Client: The target is the J domain of the J domain-containing protein APJ1 from the yeast Saccharomyces cerevisiae, and the binder is a nanobody.

Target sequence: NTSLYDSLNVTAAASTSEIKKAYRNAALKYHPDKNNHTEESKRKFQEICQAYEILKDNRLRALYDQYGTT

Starting nanobody, the first reference: QVQLVESGGGLVQAGGSLRLSCAASGFDFSKNAIWWYRQAPGKEREWVAAILLRSGSTWYADSVKGRFTISRDNAKNTVYLQMNSLKPEDTAVYYCNVLLRLSGDRTRDYWGQGTQVTVSA

Backbone model:
Amino acid sequence: NTSLYDSLNVTAAASTSEIKKAYRNAALKYHPDKNNHTEESKRKFQEICQAYEILKDNRLRALYDQYGTT
Amino acid sequence: QVQLVESGGGLVQAGGSLRLSCAASGFDFSKNAIWWYRQAPGKEREWVAAILLRSGSTWYADSVKGRFTISRDNAKNTVYLQMNSLKPEDTAVYYCNVLLRLSGDRTRDYWGQGTQVTVSA
Repeated sequence: NTSLYDSLNVTAAASTSEIKKAYRNAALKYHPDKNNHTEESKRKFQEICQAYEILKDNRLRALYDQYGTT
Repeated sequence: QVQLVESGGGLVQAGGSLRLSCAASGFDFSKNAIWWYRQAPGKEREWVAAILLRSGSTWYADSVKGRFTISRDNAKNTVYLQMNSLKPEDTAVYYCNVLLRLSGDRTRDYWGQGTQVTVSA
């Protein structure tokens, strides 16, 4: 299961540093203040932030990698 | 039946404070985000703040940073918007909103009826 990694456009092998960089870039791209608040941009922003909350925490990431759940 | 109900609006003098509430039902509250928007007469609806309900992570529009605070009480399925240092420019109908995944890749926005905030000079 790679869906959280896919949300950030990184591989499951990504380092913590790579995940953080990917998050910052995606969050800037889809930030609500800089978009027309389309359903797509809002959905992307929400998905990116939810993925990062799991993947930034080593314990939660390990559980996700092992069990594939969020 | 998804339901969002805003309350707490009213008339306040510039520099004052108000606390808005958004009571939510009909969906899995903690797995979602709640968004606040506002709309002044003759203007397009604009984003104000958002919160991820599981973690409590928050984001704010530049126009309200440092003055507004969004928070949640997951036990009550309620989101709050604390508005301090209010300006006449904050006068608007305030709406809370949730974007839900229906099936596959489909999503749908749900909106409350709104609560009026009026800030007098």

All structures and outcomes discussed here are computed by a model, not measured. Numbering each chain sequentially, what does the variant W59S plus R108M do? The first substitution is in CDR2, the second in CDR3.

Consultant: It is predicted to bind much worse, so the reference stays as it is. In the reference, the nanobody's W59 lies against the target's F45 and C49, while R108 has only slight contact with the target's E39. The model cannot place the variant with confidence, so there are no new contacts to read. A likely reason is that serine is too small and polar to replace a large aromatic side chain against F45.

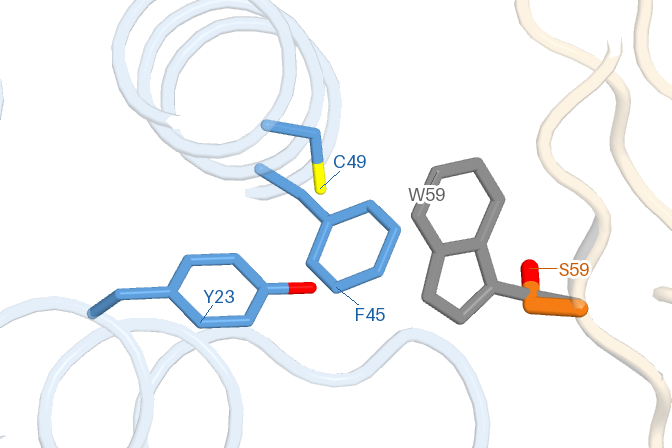
Close-up of W59S, with the old side chain in gray, the new one in orange and the target's Y23, F45 and C49 in blue, the variant laid onto the earlier design's pose. The close-ups each come from a single predicted structure, whose polar contacts are dashed; only those that persist from model to model count as bonds in the text.

Client: What about W59M, joined by R101N in CDR3?

Consultant: This variant is computed to be strongly unfavorable, and neither substitution is kept. W59 has the same role against F45 and C49. R101 forms a salt bridge with the target's E47, though it also sits near the target's R43, which has the same charge. Methionine is greasy but not aromatic, and asparagine carries no charge to pair with E47. Either loss could contribute; with no reliable pose for the pair, the two cannot be separated.

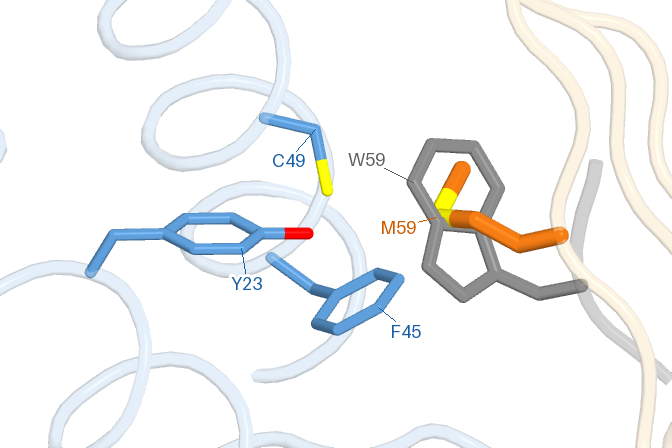
Close-up of W59M with the target's Y23, F45 and C49.

Client: Next is a triple: S55H in CDR2, with N97F and D109Q in CDR3.

Consultant: Predicted affinity is far lower, and the reference is unchanged. S55 hydrogen-bonds to the target's E53 and rests against it. N97 hydrogen-bonds to the target's K42, and D109 forms a salt bridge with that same lysine, despite having the target's acidic E39 nearby. No dependable pose emerges for the variant. Two of the three substitutions alter the polar grip on K42: phenylalanine's side chain cannot hydrogen-bond, and glutamine has no charge. That probably matters, but the share of each is unknown.

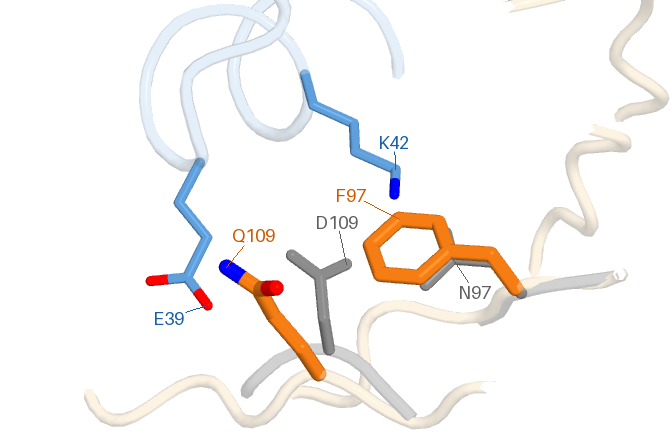
Close-up of N97F and D109Q with the target's E39 and K42, the variant laid onto the earlier design's pose.

Client: And K31Y in CDR1, S55G in CDR2 and L99N in CDR3, all together?

Consultant: The combination is expected to reduce affinity severely, so none of it carries forward. K31 makes only passing contact with the target's Q50. S55 holds E53 through its hydrogen bond, which glycine, having no side chain, cannot replace in kind. L99 nestles against the target's E39, K42 and R43, where asparagine offers a polar group in place of a greasy one. Those last two losses are plausible causes, but the variant's own contacts cannot be read with confidence.

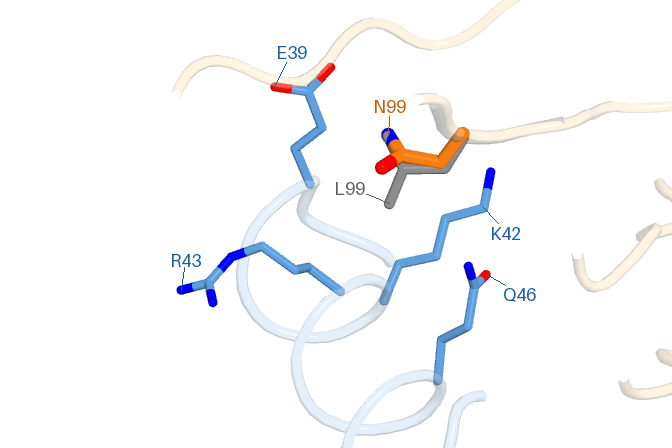
Close-up of L99N with the target's E39, K42, R43 and Q46, the variant laid onto the earlier design's pose.

Client: How does L52F in CDR2 fare alongside D109S in CDR3?

Consultant: It is predicted to be very harmful, and the reference stands. L52 fits against the target's C49, Q50 and E53; phenylalanine is also greasy, but bulkier and flatter. D109 pairs its negative charge with K42, and serine has no charge to offer. The lost charge pair is one likely factor and the larger ring may be another. The model finds no trustworthy arrangement that would tell them apart.

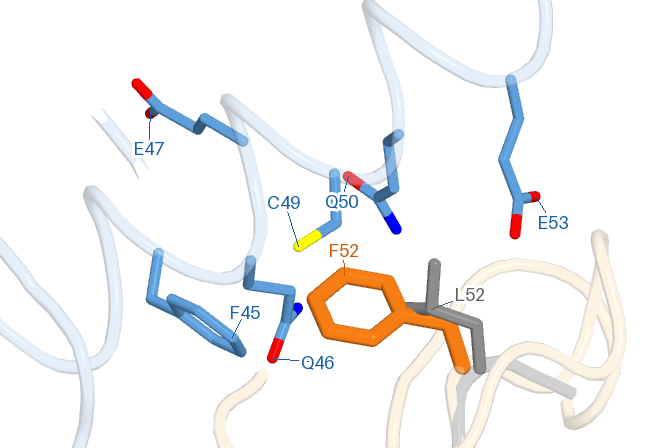
Close-up of L52F with the target's F45, Q46, E47, C49, Q50 and E53, the variant laid onto the earlier design's pose.

Client: Consider L52K and S57E, both in CDR2, with N97Y in CDR3.

Consultant: The model expects much weaker binding, and all three are dropped. In the reference, L52 makes its greasy contact with C49, Q50 and E53, S57 hydrogen-bonds to E53, and N97 hydrogen-bonds to K42. The variant has no confident placement. One probable problem is S57E, which brings a negative charge toward the target's own glutamate, E53. The lysine and the bulky tyrosine may add to the damage, but this result cannot divide the blame.

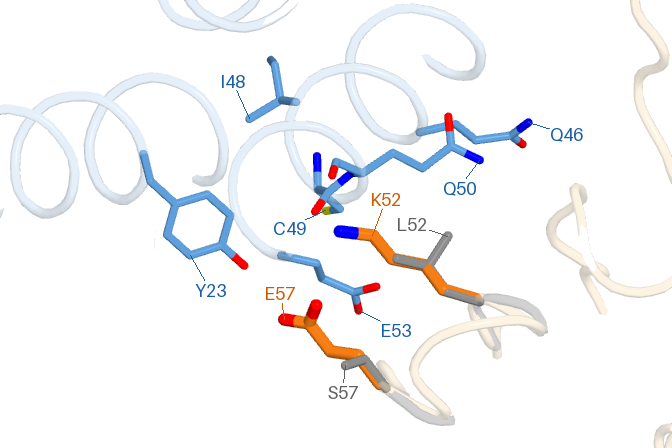
Close-up of L52K and S57E with the target's Y23, Q46, I48, C49, Q50 and E53, the variant laid onto the earlier design's pose.

Client: Then S57R in CDR2, with L99N and T107S in CDR3?

Consultant: That variant is predicted to bind far worse than the reference, which remains in place. S57 gives up its hydrogen bond to E53, L99 its greasy contact with E39, K42 and R43, and T107 its contact with R43. No new contacts can be assigned reliably. Swapping leucine for polar asparagine is the most drastic change in character where the nanobody has real packing, so it is a reasonable suspect, not a proven one.

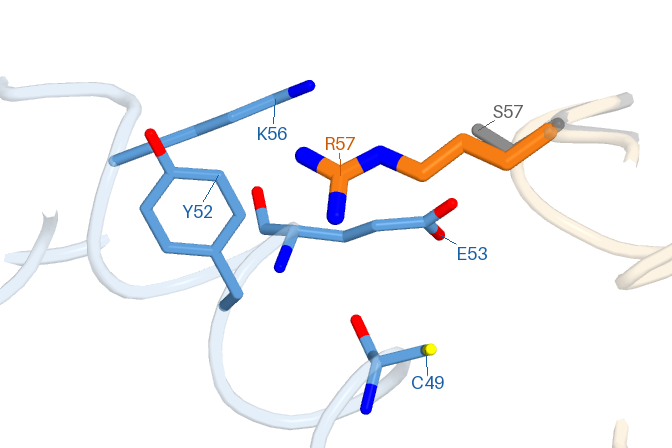
Close-up of S57R with the target's C49, Y52, E53 and K56, the variant laid onto the earlier design's pose.

Client: What happens with two CDR1 substitutions, K31E plus A33T?

Consultant: Together they are computed to be highly unfavorable, and the reference keeps K31 and A33. K31 has little contact with Q50, while A33 sits snugly against the target's Q46. Glutamate reverses the charge at position 31, and threonine adds bulk and polarity at position 33. The reference contacts do not explain so large a drop, and the variant's pose is too uncertain to help.

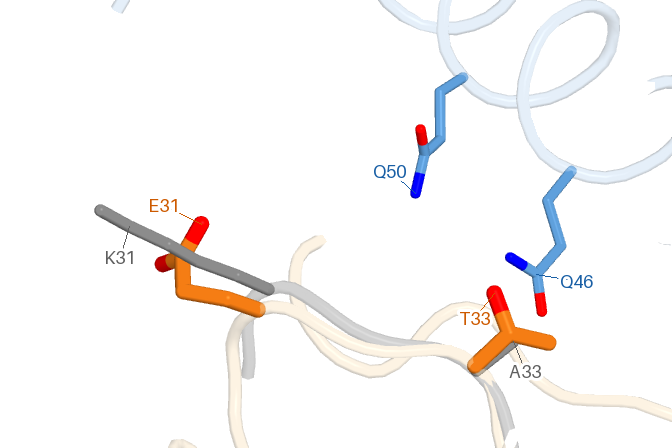
Close-up of K31E and A33T with the target's Q46 and Q50.

Client: Take K31N and A33L in CDR1, with T107E in CDR3.

Consultant: This variant is expected to enhance affinity, and all three substitutions carry forward into a new reference. N31 now lies against Q50 and hydrogen-bonds to it through the nanobody's backbone. L33 keeps the contact with Q46 and also reaches F45. E107 still rests against R43 and adds a salt bridge with it. There are costs: L52 loses contact with C49, S57 loses its hydrogen bond to E53, and R101 loses its salt bridge with E47. The likely gain comes from more greasy contact and a new pairing of opposite charges, though the three effects are not isolated.

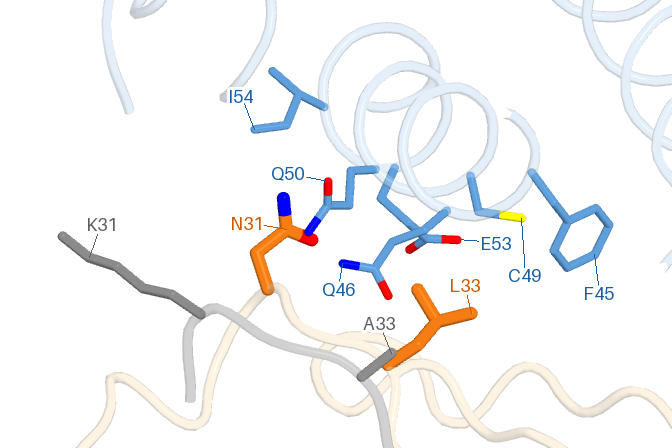
Close-up of K31N and A33L with the target's F45, Q46, C49, Q50, E53 and I54.

Client: Against that new reference, what do S55Y in CDR2 and L99E in CDR3 do?

Consultant: They are predicted to be severely harmful, so both are rejected. S55 still hydrogen-bonds to E53. L99 now rests against K42, R43 and Q46, and its backbone hydrogen-bonds to Q46. A glutamate near two basic residues might look attractive, yet the model settles on no convincing pose. Losing leucine's greasy surface may outweigh the charge, and tyrosine is much larger than serine, but the contacts do not settle which matters.

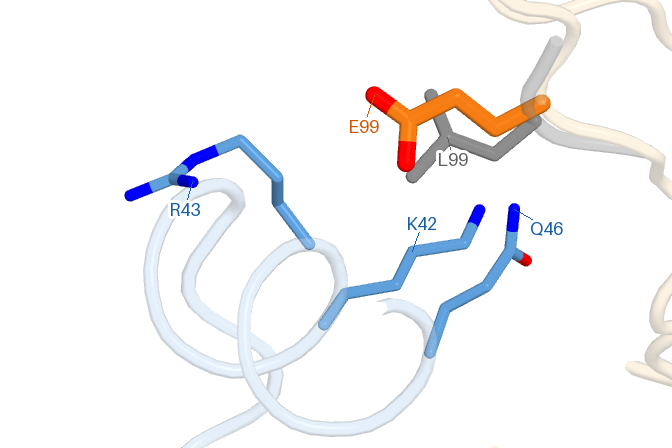
Close-up of L99E with the target's K42, R43 and Q46, the variant laid onto the earlier design's pose.

Client: How about N31Q, L52K and L99Y, one in each CDR?

Consultant: Predicted affinity is drastically lower, and the reference keeps all three original residues. N31 contacts Q50 and bonds to it through the backbone, L52 lies against E53, and L99 covers K42, R43 and Q46. Glutamine is longer than asparagine, lysine trades a greasy side chain for a charged one, and tyrosine is bulkier and more polar than leucine. Disturbing three contact points at once plausibly explains the loss, but without a firm pose none can be singled out.

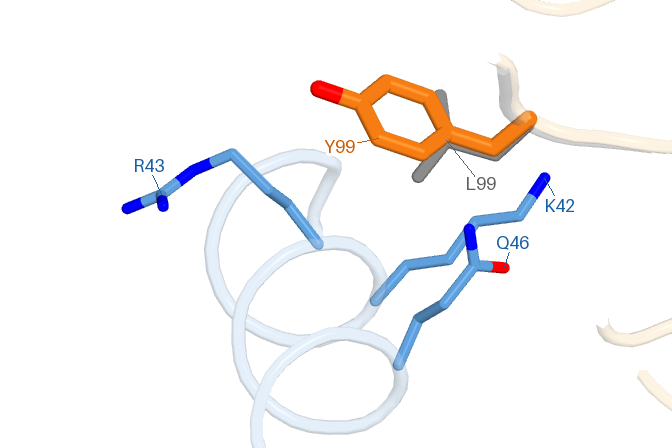
Close-up of L99Y with the target's K42, R43 and Q46, the variant laid onto the earlier design's pose.

Client: And the CDR2 pair L52R plus S55D?

Consultant: The pair is expected to reduce affinity by a wide margin; neither is adopted. Both original residues meet E53, L52 by contact and S55 by a hydrogen bond. Aspartate probably repels that glutamate, since both are negative. Arginine has the opposite charge, but any attraction does not rescue the pair, and the variant's contacts remain unresolved.

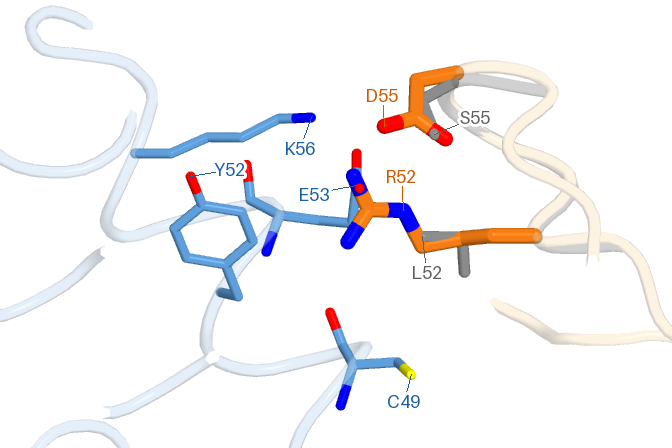
Close-up of L52R and S55D with the target's C49, Y52, E53 and K56, the variant laid onto the earlier design's pose.

Client: What of R54M and S57R, also both in CDR2?

Consultant: This one is predicted to be helpful, and both substitutions join the reference. R54 has only loose contact with the target's E53, L60 and T70, whereas M54 settles against E53. S57 lightly touches E53, and R57 instead lightly touches the target's Y23. The firmer contact at position 54 may contribute, but these modest changes do not fully explain the improvement, nor show which substitution drives it.

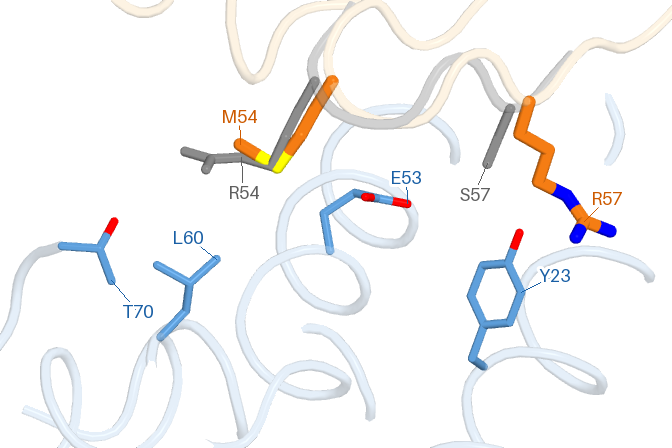
Close-up of R54M and S57R with the target's Y23, E53, L60 and T70.

Client: With M54 and R57 now in the reference, what does L52K plus R57I do?

Consultant: It is computed to be deeply unfavorable, so L52 and R57 stay. L52 rests against E53, while R57 has just a light touch on Y23. Since R57 contributes little visible contact, the loss of leucine's greasy side chain looks the likelier problem. That is only an inference, because the variant is not confidently positioned and lysine's charge is opposite to that of E53.

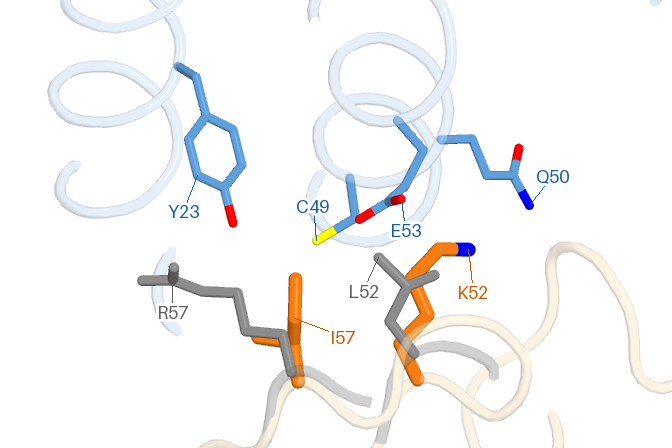
Close-up of L52K and R57I with the target's Y23, C49, Q50 and E53.

Client: Now N31R in CDR1 with L99F in CDR3.

Consultant: Predicted affinity is lower, though the drop is less drastic than a collapse of the interface, and the reference is retained. Here the pose can be read. In the reference, N31 bonds to Q50 through its backbone, uses its side chain to bond to Q50's backbone, and rests against that residue. R31 keeps only the first of these. F99 keeps the backbone bond to Q46 and touches E39, K42 and R43, but no longer lies against Q46. The nanobody's Y37 also loses its packing against K42. The thinner contact with Q50 is a probable cause, with F99 a possible partner.

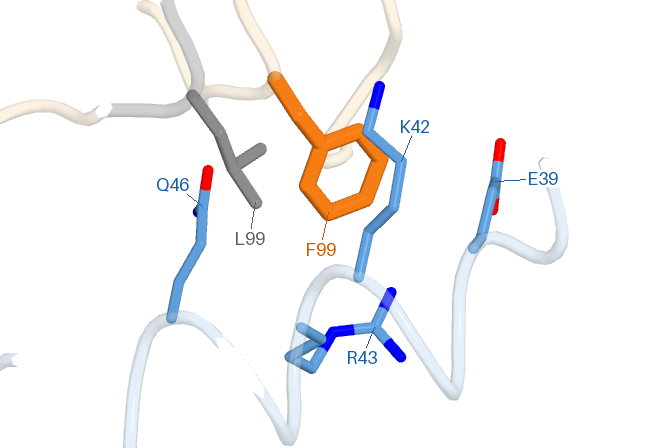
Close-up of L99F with the target's E39, K42, R43 and Q46.

Client: Another triple: N31S, R57T and D109Q.

Consultant: The variant is predicted to bind worse, by a plain margin, and the reference does not change. S31 keeps the backbone bond to Q50 but loses the side-chain bond and the close contact. T57 gains a hydrogen bond to E53 in place of the faint touch on Y23. Q109 contacts K42 and hydrogen-bonds to it, replacing D109's salt bridge. The gain at position 57 evidently does not make up for the rest; the lost charge pair at K42 is a likely contributor.

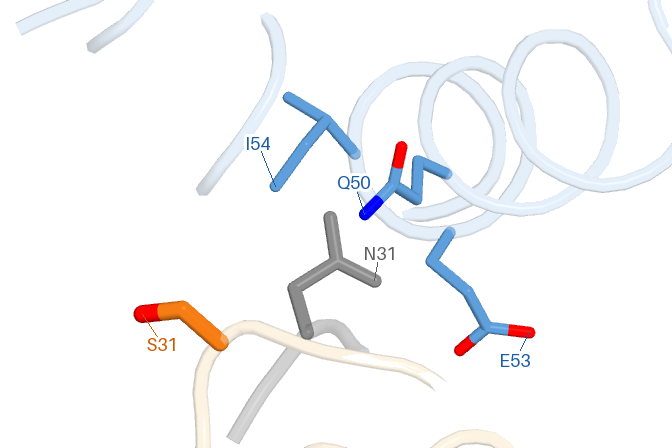
Close-up of N31S with the target's Q50, E53 and I54.

Client: And N31L together with D109W?

Consultant: It is predicted to be profoundly harmful, and the reference keeps N31 and D109. Leucine's side chain cannot form the hydrogen bond that N31 makes to Q50's backbone, and tryptophan cannot form D109's salt bridge with K42. Losing both polar links is a reasonable explanation, although no reliable pose shows what replaces them.

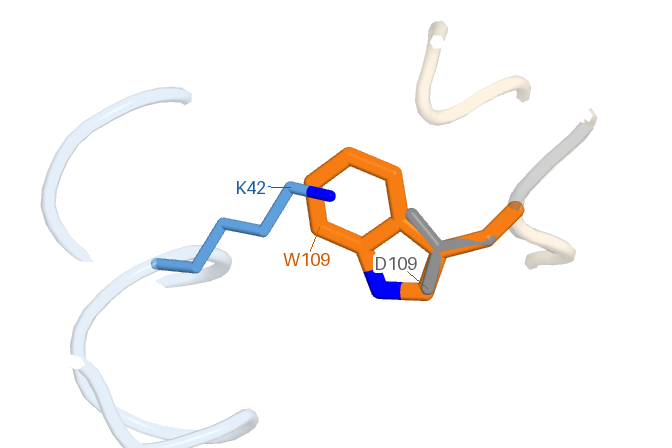
Close-up of D109W with the target's K42, the variant laid onto the earlier design's pose.

Client: Which design is the overall best, and how does it compare with the start?

Consultant: It is the reference carrying K31N, A33L, R54M, S57R and T107E. Its predicted affinity is much higher than the starting design's, and its modelled interface is moderately confident.

Final nanobody: QVQLVESGGGLVQAGGSLRLSCAASGFDFSNNLIWWYRQAPGKEREWVAAILLMSGRTWYADSVKGRFTISRDNAKNTVYLQMNSLKPEDTAVYYCNVLLRLSGDRERDYWGQGTQVTVSA

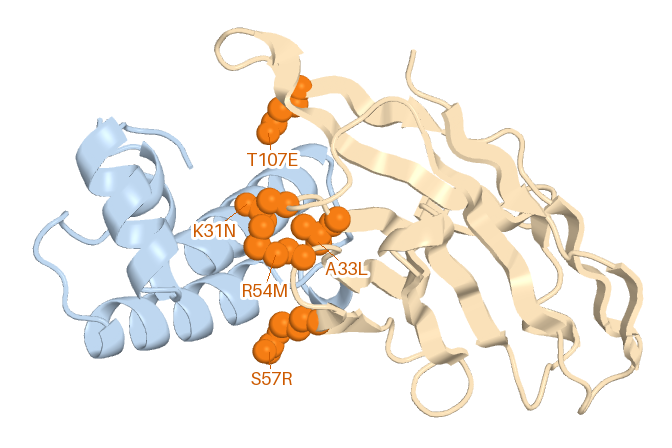
The whole final complex, with the target in pale blue, the binder in pale orange and the side chains that differ from the start as orange spheres.

Client: What, then, does this target want from a binder?

Consultant: The predictions favor a greasy center framed by well-matched polar contacts. At the center, W59 meets F45 and C49, and L33 meets F45 and Q46. Both smaller or non-aromatic replacements at position 59 do badly, though each has a companion substitution. Position 52 favors leucine: phenylalanine, lysine and arginine all appear in failing combinations. Position 99 also favors leucine, against K42, R43 and Q46; phenylalanine comes with a milder loss than asparagine, glutamate or tyrosine, but in different company.

Around that center, charge and size matter. The target's K42 favors an acidic partner at D109, with N97 adding a hydrogen bond, and R43 appears to suit E107. Near E53, a small hydrogen-bonding serine at position 55 is preferred, and added negative charge is best avoided. At position 31, asparagine fits Q50 better in the model than any alternative tried, though always alongside other changes. M54 and R57 are favored as a pair; R57 also appears in a failing combination, so its own value is uncertain.

W35, Y37, W47 and D62 also contact the target in the final model, but no substitution tests them. The cautious course is to preserve the greasy contacts and the K42 salt bridge, and to test single substitutions where combinations leave the cause open.